An arginine projects from a helix of the flagellar protein FlgN from Carboxydothermus, between a basic patch and a small nonpolar strip. The binder designed against this site is a nanobody. Every structure and outcome here is computed, and none comes from a binding experiment.

Target sequence: MEEGIKELFRKEVRLLAELLVIIDEQIQNILEQKIDDFSKNLQKMAGIATEVAEVEKERYAATYGRDFSDEDAEVITALKEHARKVQEKNETLTLLLRQELSFNQFLQKNLLPEGNNSILDRQV

Starting nanobody: QVQLVESGGGLVQVGGSLRLSCVVSGSTFSYAEIGWYRQAPGKRREMVADIIPDDYTEYAGSVKGRFTISRDNAKKTSYLQMNNVKPEDTGVYYCRLVLRGDYWGQGTQVTVSS

Folding the sequences together gives this model.
């Protein structure tokens, strides 16, 4: 693997690690009902996710049609594992948000008939 | 505050072994990238070894097969096991942590003697 392409993989892994930290913070913020802290982190989380998407797009373009050796497998495996962890934690975060939204919608329908949508409505 | 404290440096004979430690405080250690760097007198600081979560490791060509980087998340500590040391391994060894920033320890001196 060319060193420039390997550096794209490393950059993506570093950004996914940052995303893991902020997703863990957001999960904790929901569990502790720290709504202000959750709101403050939304822009940062979205910014990191955008950077991941941009690096991923650049990596796909740089690696299009190429095969990778067994020596390349280590960094590719690290990337896949970080991405899997992000997906799992994001699913947890989404479920927690849906539970909060569903509970608030139940309360609003029984007391106040209209509610707000989740800000994490299918944006990754 | 993120703090990194290296230890374990000292005098070691050519062909001998030494284990360096880097204790990290004030950061989420488990997601961090940890690196070991060294600087010989009159030379630039160079990467020696690097480890990211899920134990993906990389080494400088000059140390590959002789040095091993590892981490213990419970102790928030990274280790650099230096085997079969050579005179060119002499220098100050620094620990680096990368997560939401770039942090360095104070360094620990390693001197390889004949």
């Amino acid at each position: 693997m060319e060193e420039g392409i390997k550096e794209l993989f490393r950059k993506e892994v570093r950004l996914l690690a940052e995303l893991l930290v902020i997703i863990d913070e957001q999960i904790q913020n929901i569990l502790e009902q720290k709504i202000d802290d959750f709101s403050k982190n939304l822009q940062k989380m979205a910014g990191i996710a955008t950077e991941v998407a941009e690096v991923e797009k650049e990596r796909y373009a740089a690696t299009y049609g190429r095969d990778f050796s067994d020596e390349d497998a280590e960094v590719i495996t690290a990337l896949k594992e970080h991405a899997r962890k992000v997906q799992e934690k994001n699913e947890t975060l989404t479920l927690l948000l849906r539970q909060e939204l569903s509970f608030n919608q139940f309360l609003q329908k029984n007391l106040l008939p209209e509610g707000n949508n989740s800000i994490l409505d299918r944006q990754v | 505050q993120v703090q990194l404290v290296e230890s374990g440096g000292g005098l070691v004979q050519v062909g001998g072994s030494l284990r360096l430690s880097c204790v990290v405080s004030g950061s989420t250690f488990s997601y961090a990238e940890i690196g070991w760097y060294r600087q010989a007198p009159g030379k630039r600081r160079e990467m020696v070894a690097d480890i990211i979560p899920d134990d993906y490791t990389e080494y400088a060509g000059s140390v590959k097969g002789r040095f091993t980087i590892s981490r213990d998340n419970a102790k928030k500590t990274s280790y650099l096991q230096m085997n079969n040391v050579k005179p060119e391994d002499t220098g100050v060894y620094y620990c680096r942590l990368v997560l939401r920033g770039d942090y360095w320890g104070q360094g620990t001196q390693v001197t390889v003697s004949s």

Numbering is sequential along each chain and follows no antibody scheme. The arginine is the target's R14, paired at the start with the binder's E33. The binder's Y31 and L99 cover the strip around target V21, while its Y56 reaches another helix at A78.

## Mutant 1

Y56P + L99R is a large predicted loss against the starting design. Y56 had rested on target E74, V75 and A78, and L99 on A17, E18 and V21. The mutant has no reliable pose, plausibly because it disturbs both nonpolar contact areas at once.

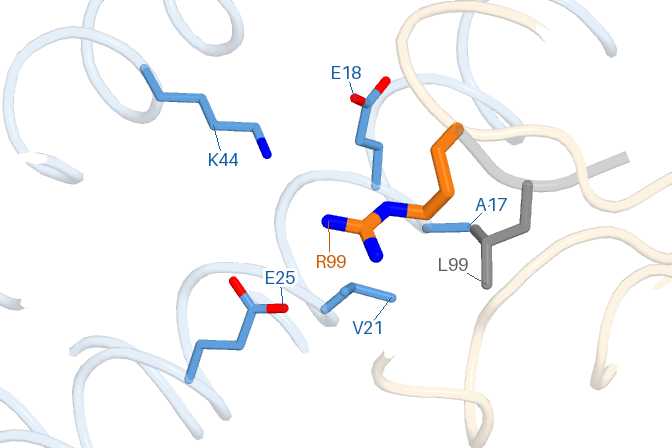
L99R near target A17, E18 and V21, with the old side chain gray, the new one orange and target residues blue. Each close-up shows one of several predicted models, with close polar atoms joined by dashes; the discussion ignores those that don't recur across predictions.

## Mutant 2

Y31H + E33P is inferior by the score. Histidine keeps the hydrogen bond to target D24 and the contact with L20, but loses V21. Proline touches target A17 and cannot pair with R14. The binder shifts and its D50 takes over that salt bridge, apparently without making up the difference.

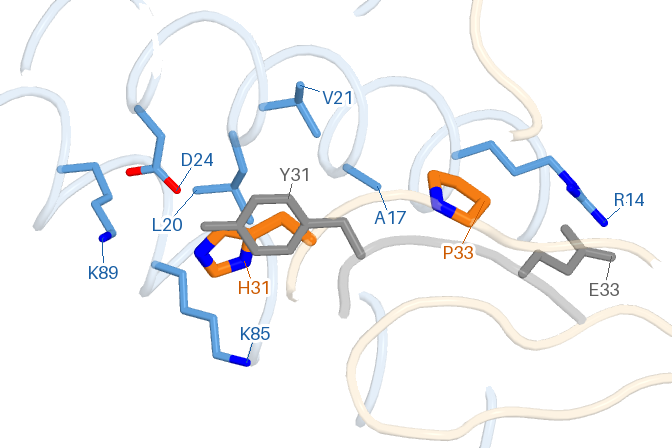
Y31H + E33P beside target R14, A17, L20, V21 and D24.

## Mutant 3

E33R + Y56K brings a large predicted loss, and no dependable pose emerges. A positive charge replaces the partner of target R14, and lysine replaces the ring over V75 and A78. Either could be responsible.

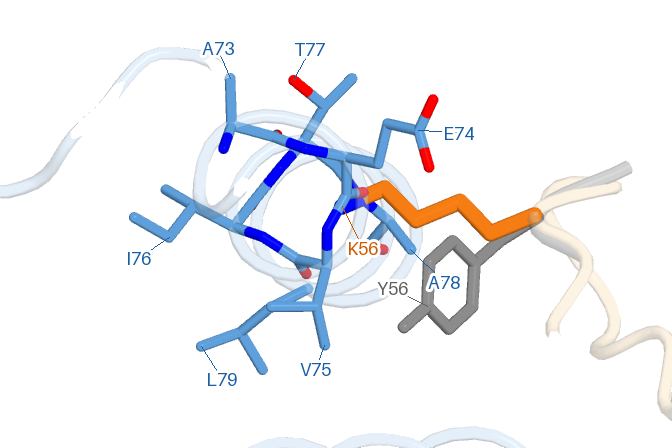
Y56K overlaid on the earlier pose, near target E74, V75 and A78.

## Mutant 4

By the score, D54Y + Y56H is far inferior. It removes the salt bridge to target K85 and puts a smaller, more polar ring at 56. The docking becomes too uncertain to assign new contacts.

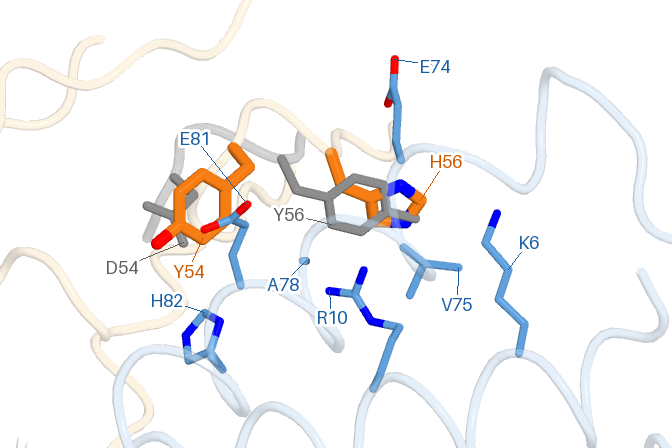
D54Y + Y56H with target E74, V75, A78, E81 and H82.

## Mutant 5

Y56N + T57S is another large predicted loss, again without a trustworthy pose. T57 only grazed target E74, so the likelier cause is trading tyrosine's broad surface for a small polar amide.

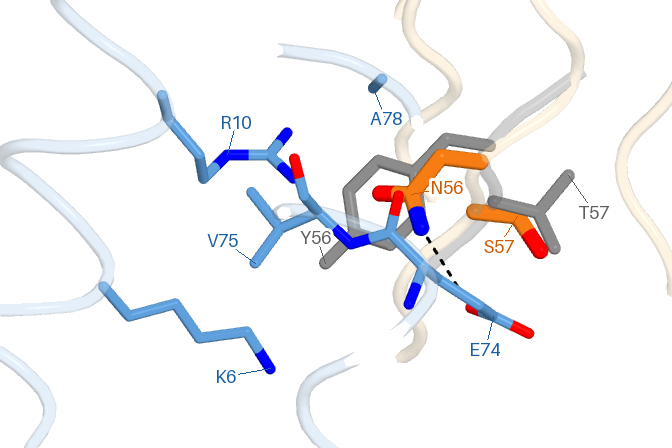
Y56N + T57S near target E74, V75 and A78.

## Mutant 6

I52L + Y56S proves far inferior by the score, and the binder cannot be placed reliably. I52 had touched target V13, and leucine keeps its nonpolar character. Serine, which offers little to cover target V75 and A78, is the stronger suspect.

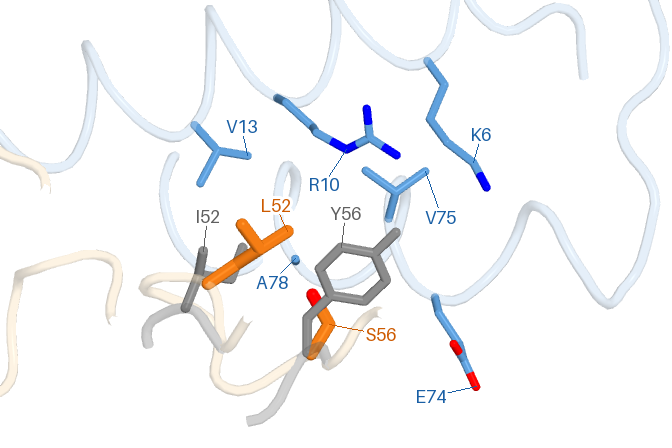
I52L + Y56S overlaid on the earlier pose, with target V13, V75 and A78.

## Mutant 7

P53L + R100G gives a predicted gain and becomes the running best. Proline only brushed target H82, whereas leucine lies against both E81 and H82. Glycine gives up arginine's contact with target V21 and salt bridge to E25, but also removes a positive charge near K44. The binder's D54 loses its bridge to K85. Better packing or reduced repulsion could explain the gain.

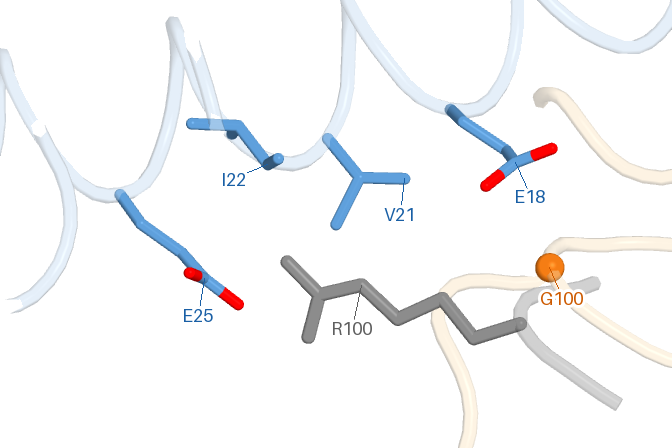
R100G near target E18, V21, I22 and E25.

## Mutant 8

Y31R + E33D is far inferior to the running best by the score, with no settled pose. Y31 had spanned target A17, L20, V21 and D24, hydrogen bonding to D24 and K89, while E33 bridged R10 and R14. Arginine may suit the nonpolar strip poorly, and aspartate keeps the charge but has less reach.

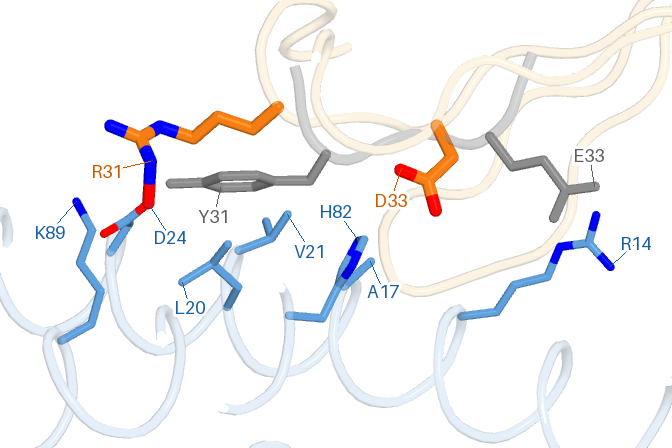
Y31R + E33D with target R14, L20, V21, D24 and K89.

## Mutant 9

A large predicted loss follows E33G + T57Y, and the pose is uncertain. Glycine removes the carboxylate serving target R10 and R14. That seems the likelier problem, though tyrosine also adds bulk where threonine scarcely met target E74.

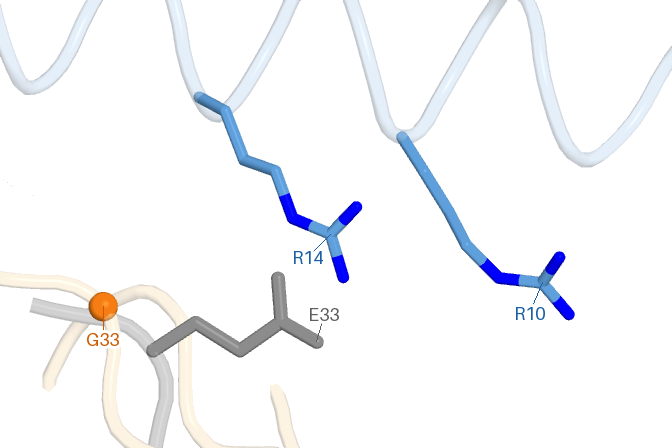
E33G facing target R10 and R14.

## Mutant 10

Y56H + L99H is a predicted loss. H56 keeps target A78 but loses T77 and E81, and H99 keeps E18 and V21 but loses A17. The binder's E33 and D50 also release target R10. Despite a new backbone hydrogen bond from G100 to target E18, the histidines appear to make a thinner interface.

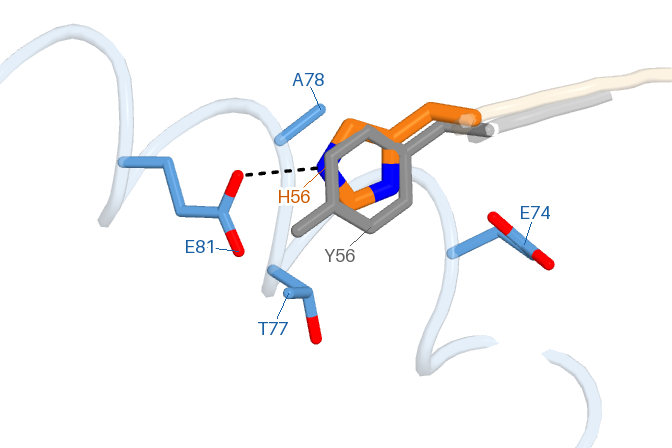
Y56H beside target E74, T77, A78 and E81.

## Mutant 11

Y56V + G100F is superior by the score and is carried forward. Where glycine hardly reached target E18, phenylalanine lies against E18, V21, I22 and K44, and its backbone hydrogen bonds to E18. Valine keeps target A78 and exchanges T77 and E81 for E74. The new ring probably drives the gain, though it is not tested alone, and position 56 evidently need not be aromatic.

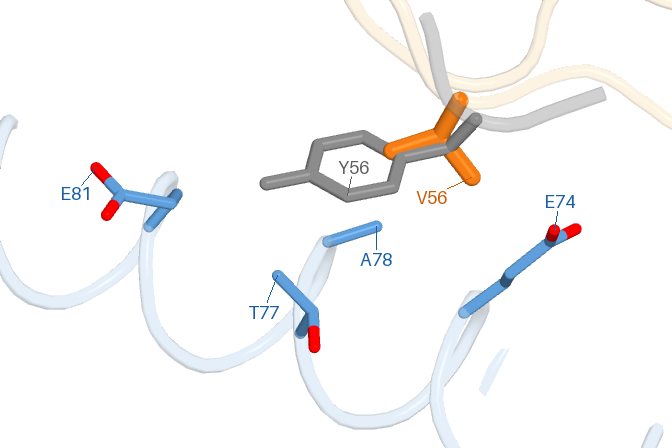
Y56V beside target E74, T77, A78 and E81.

## Mutant 12

D54L + F100Y scores as inferior. D54, which pairs with target K85 again in the running best, becomes a leucine with no lasting contact. Tyrosine adds a hydrogen bond to the backbone of target E18 but loses I22. The lost bridge or the more polar ring could account for the result.

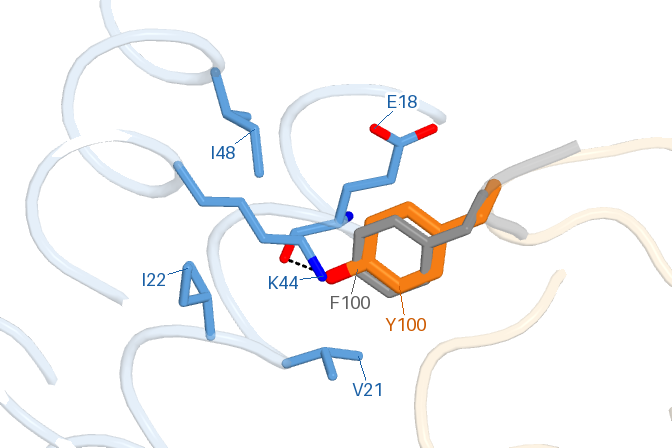
F100Y among target E18, V21, I22, K44 and I48.

## Mutant 13

R96N + G101D produces a predicted loss. It removes a positive charge near target R14, which might seem helpful, but neither new residue holds a contact. Salt bridges also vanish from the binder's E33 and D50 to target R10, and from E58 to K6. R96 may help position these acids, although the contacts do not establish that.

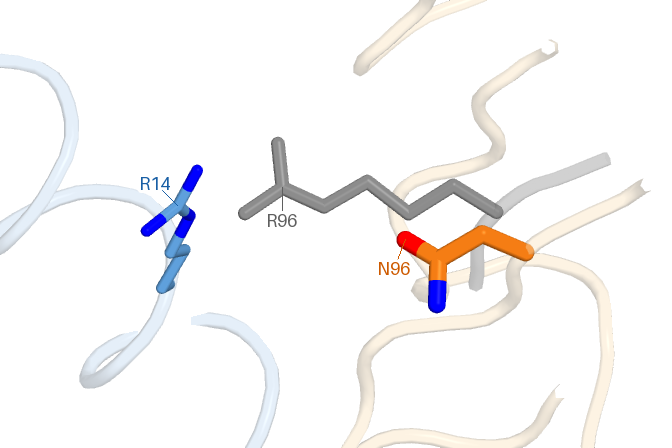
R96N near target R14.

## Mutant 14

With I52L + L53T comes a predicted gain and a new running best. Residue 52 moves from target R10 to A78. Threonine retains leucine's contacts with target A78 and H82 and adds a hydrogen bond to E81, suiting this partly polar surface. The binder's V56 also gains T77, although its D55 now approaches the like-charged E81. Since I52L is tolerated here, serine looks more culpable in mutant 6.

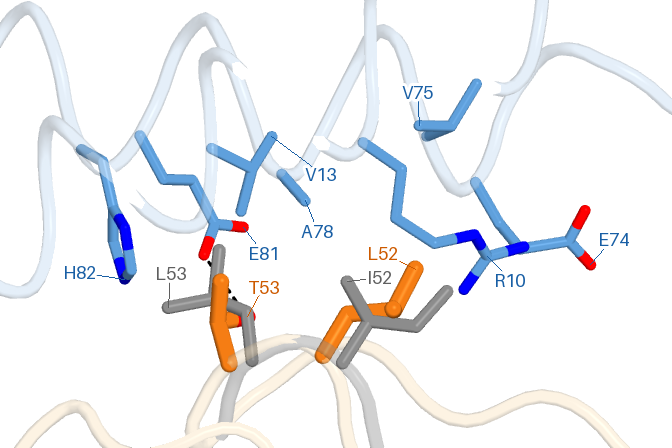
I52L + L53T with target R10, A78, E81 and H82.

## Mutant 15

T53P + F100R, which restores two starting residues, is far inferior by the score. The pose shifts, and proline leaves target A78, E81 and H82 for A17. Arginine forms salt bridges with target E18 and E51, but these appear a poor exchange for the ring's packing. The binder's Y31 also loses L20 and D24.

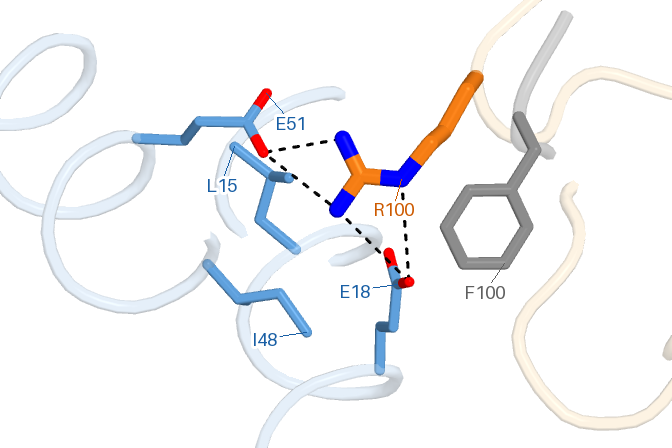
F100R near target E18 and E51, with the old binder overlaid on the new pose.

## Mutant 16

E33S + T53Y is a large predicted loss that yields no credible pose. Serine cannot form salt bridges with target R10 and R14, and tyrosine may be too bulky for threonine's place beside A78 and H82.

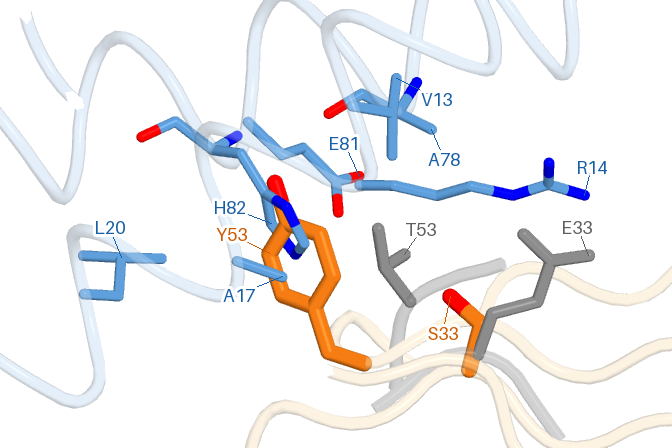
E33S + T53Y overlaid on the earlier pose, with target R14, A78, E81 and H82.

## Mutant 17

Y31F + F100D also gives a large predicted loss. Phenylalanine lacks the hydroxyl that bonded to target D24, and it sits against A17 and E18 in a shifted pose. Aspartate makes no steady contact, perhaps disfavored by target E18 and the nonpolar V21 and I22. The binder's L52 and T53 both lose target A78.

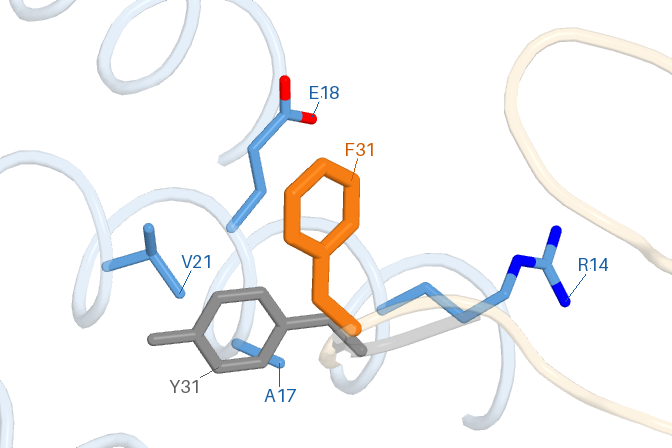
Y31F near target A17, E18 and V21, with the old binder overlaid on the new pose.

## What the target wants

The best design is mutant 14, which carries I52L + P53T + Y56V + R100F relative to the start. It is far superior by the score, with a confidently predicted interface.

Final nanobody: QVQLVESGGGLVQVGGSLRLSCVVSGSTFSYAEIGWYRQAPGKRREMVADILTDDVTEYAGSVKGRFTISRDNAKKTSYLQMNNVKPEDTGVYYCRLVLFGDYWGQGTQVTVSS

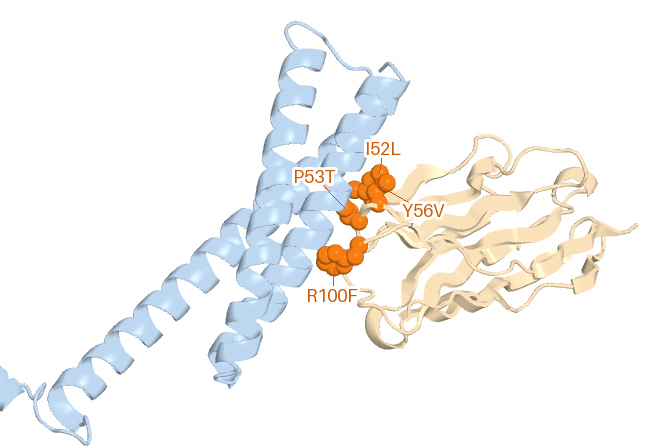
The final complex, with the target pale blue, the binder pale orange and side chains that differ from the start as orange spheres.

The predictions favor acids facing the target's basic patch: binder E33 against R10 and R14, D50 against R10, and E58 against K6 and R10. Along the target strip from A17 to D24, they favor tyrosine at binder position 31, leucine at 99 and phenylalanine at 100, the last also reaching I22 and K44. Around target A78, they favor leucine at 52, a nonpolar residue such as valine at 56, and threonine at 53 to hydrogen bond with E81.

Every mutant that replaces E33 or Y31 is a predicted loss, as is every one with proline, lysine, histidine, asparagine or serine at 56. Charged residues at 99 or 100 also look best avoided, and removing R96 merely for its charge finds no support. Because all substitutions come in pairs, these preferences remain inferences about the individual positions.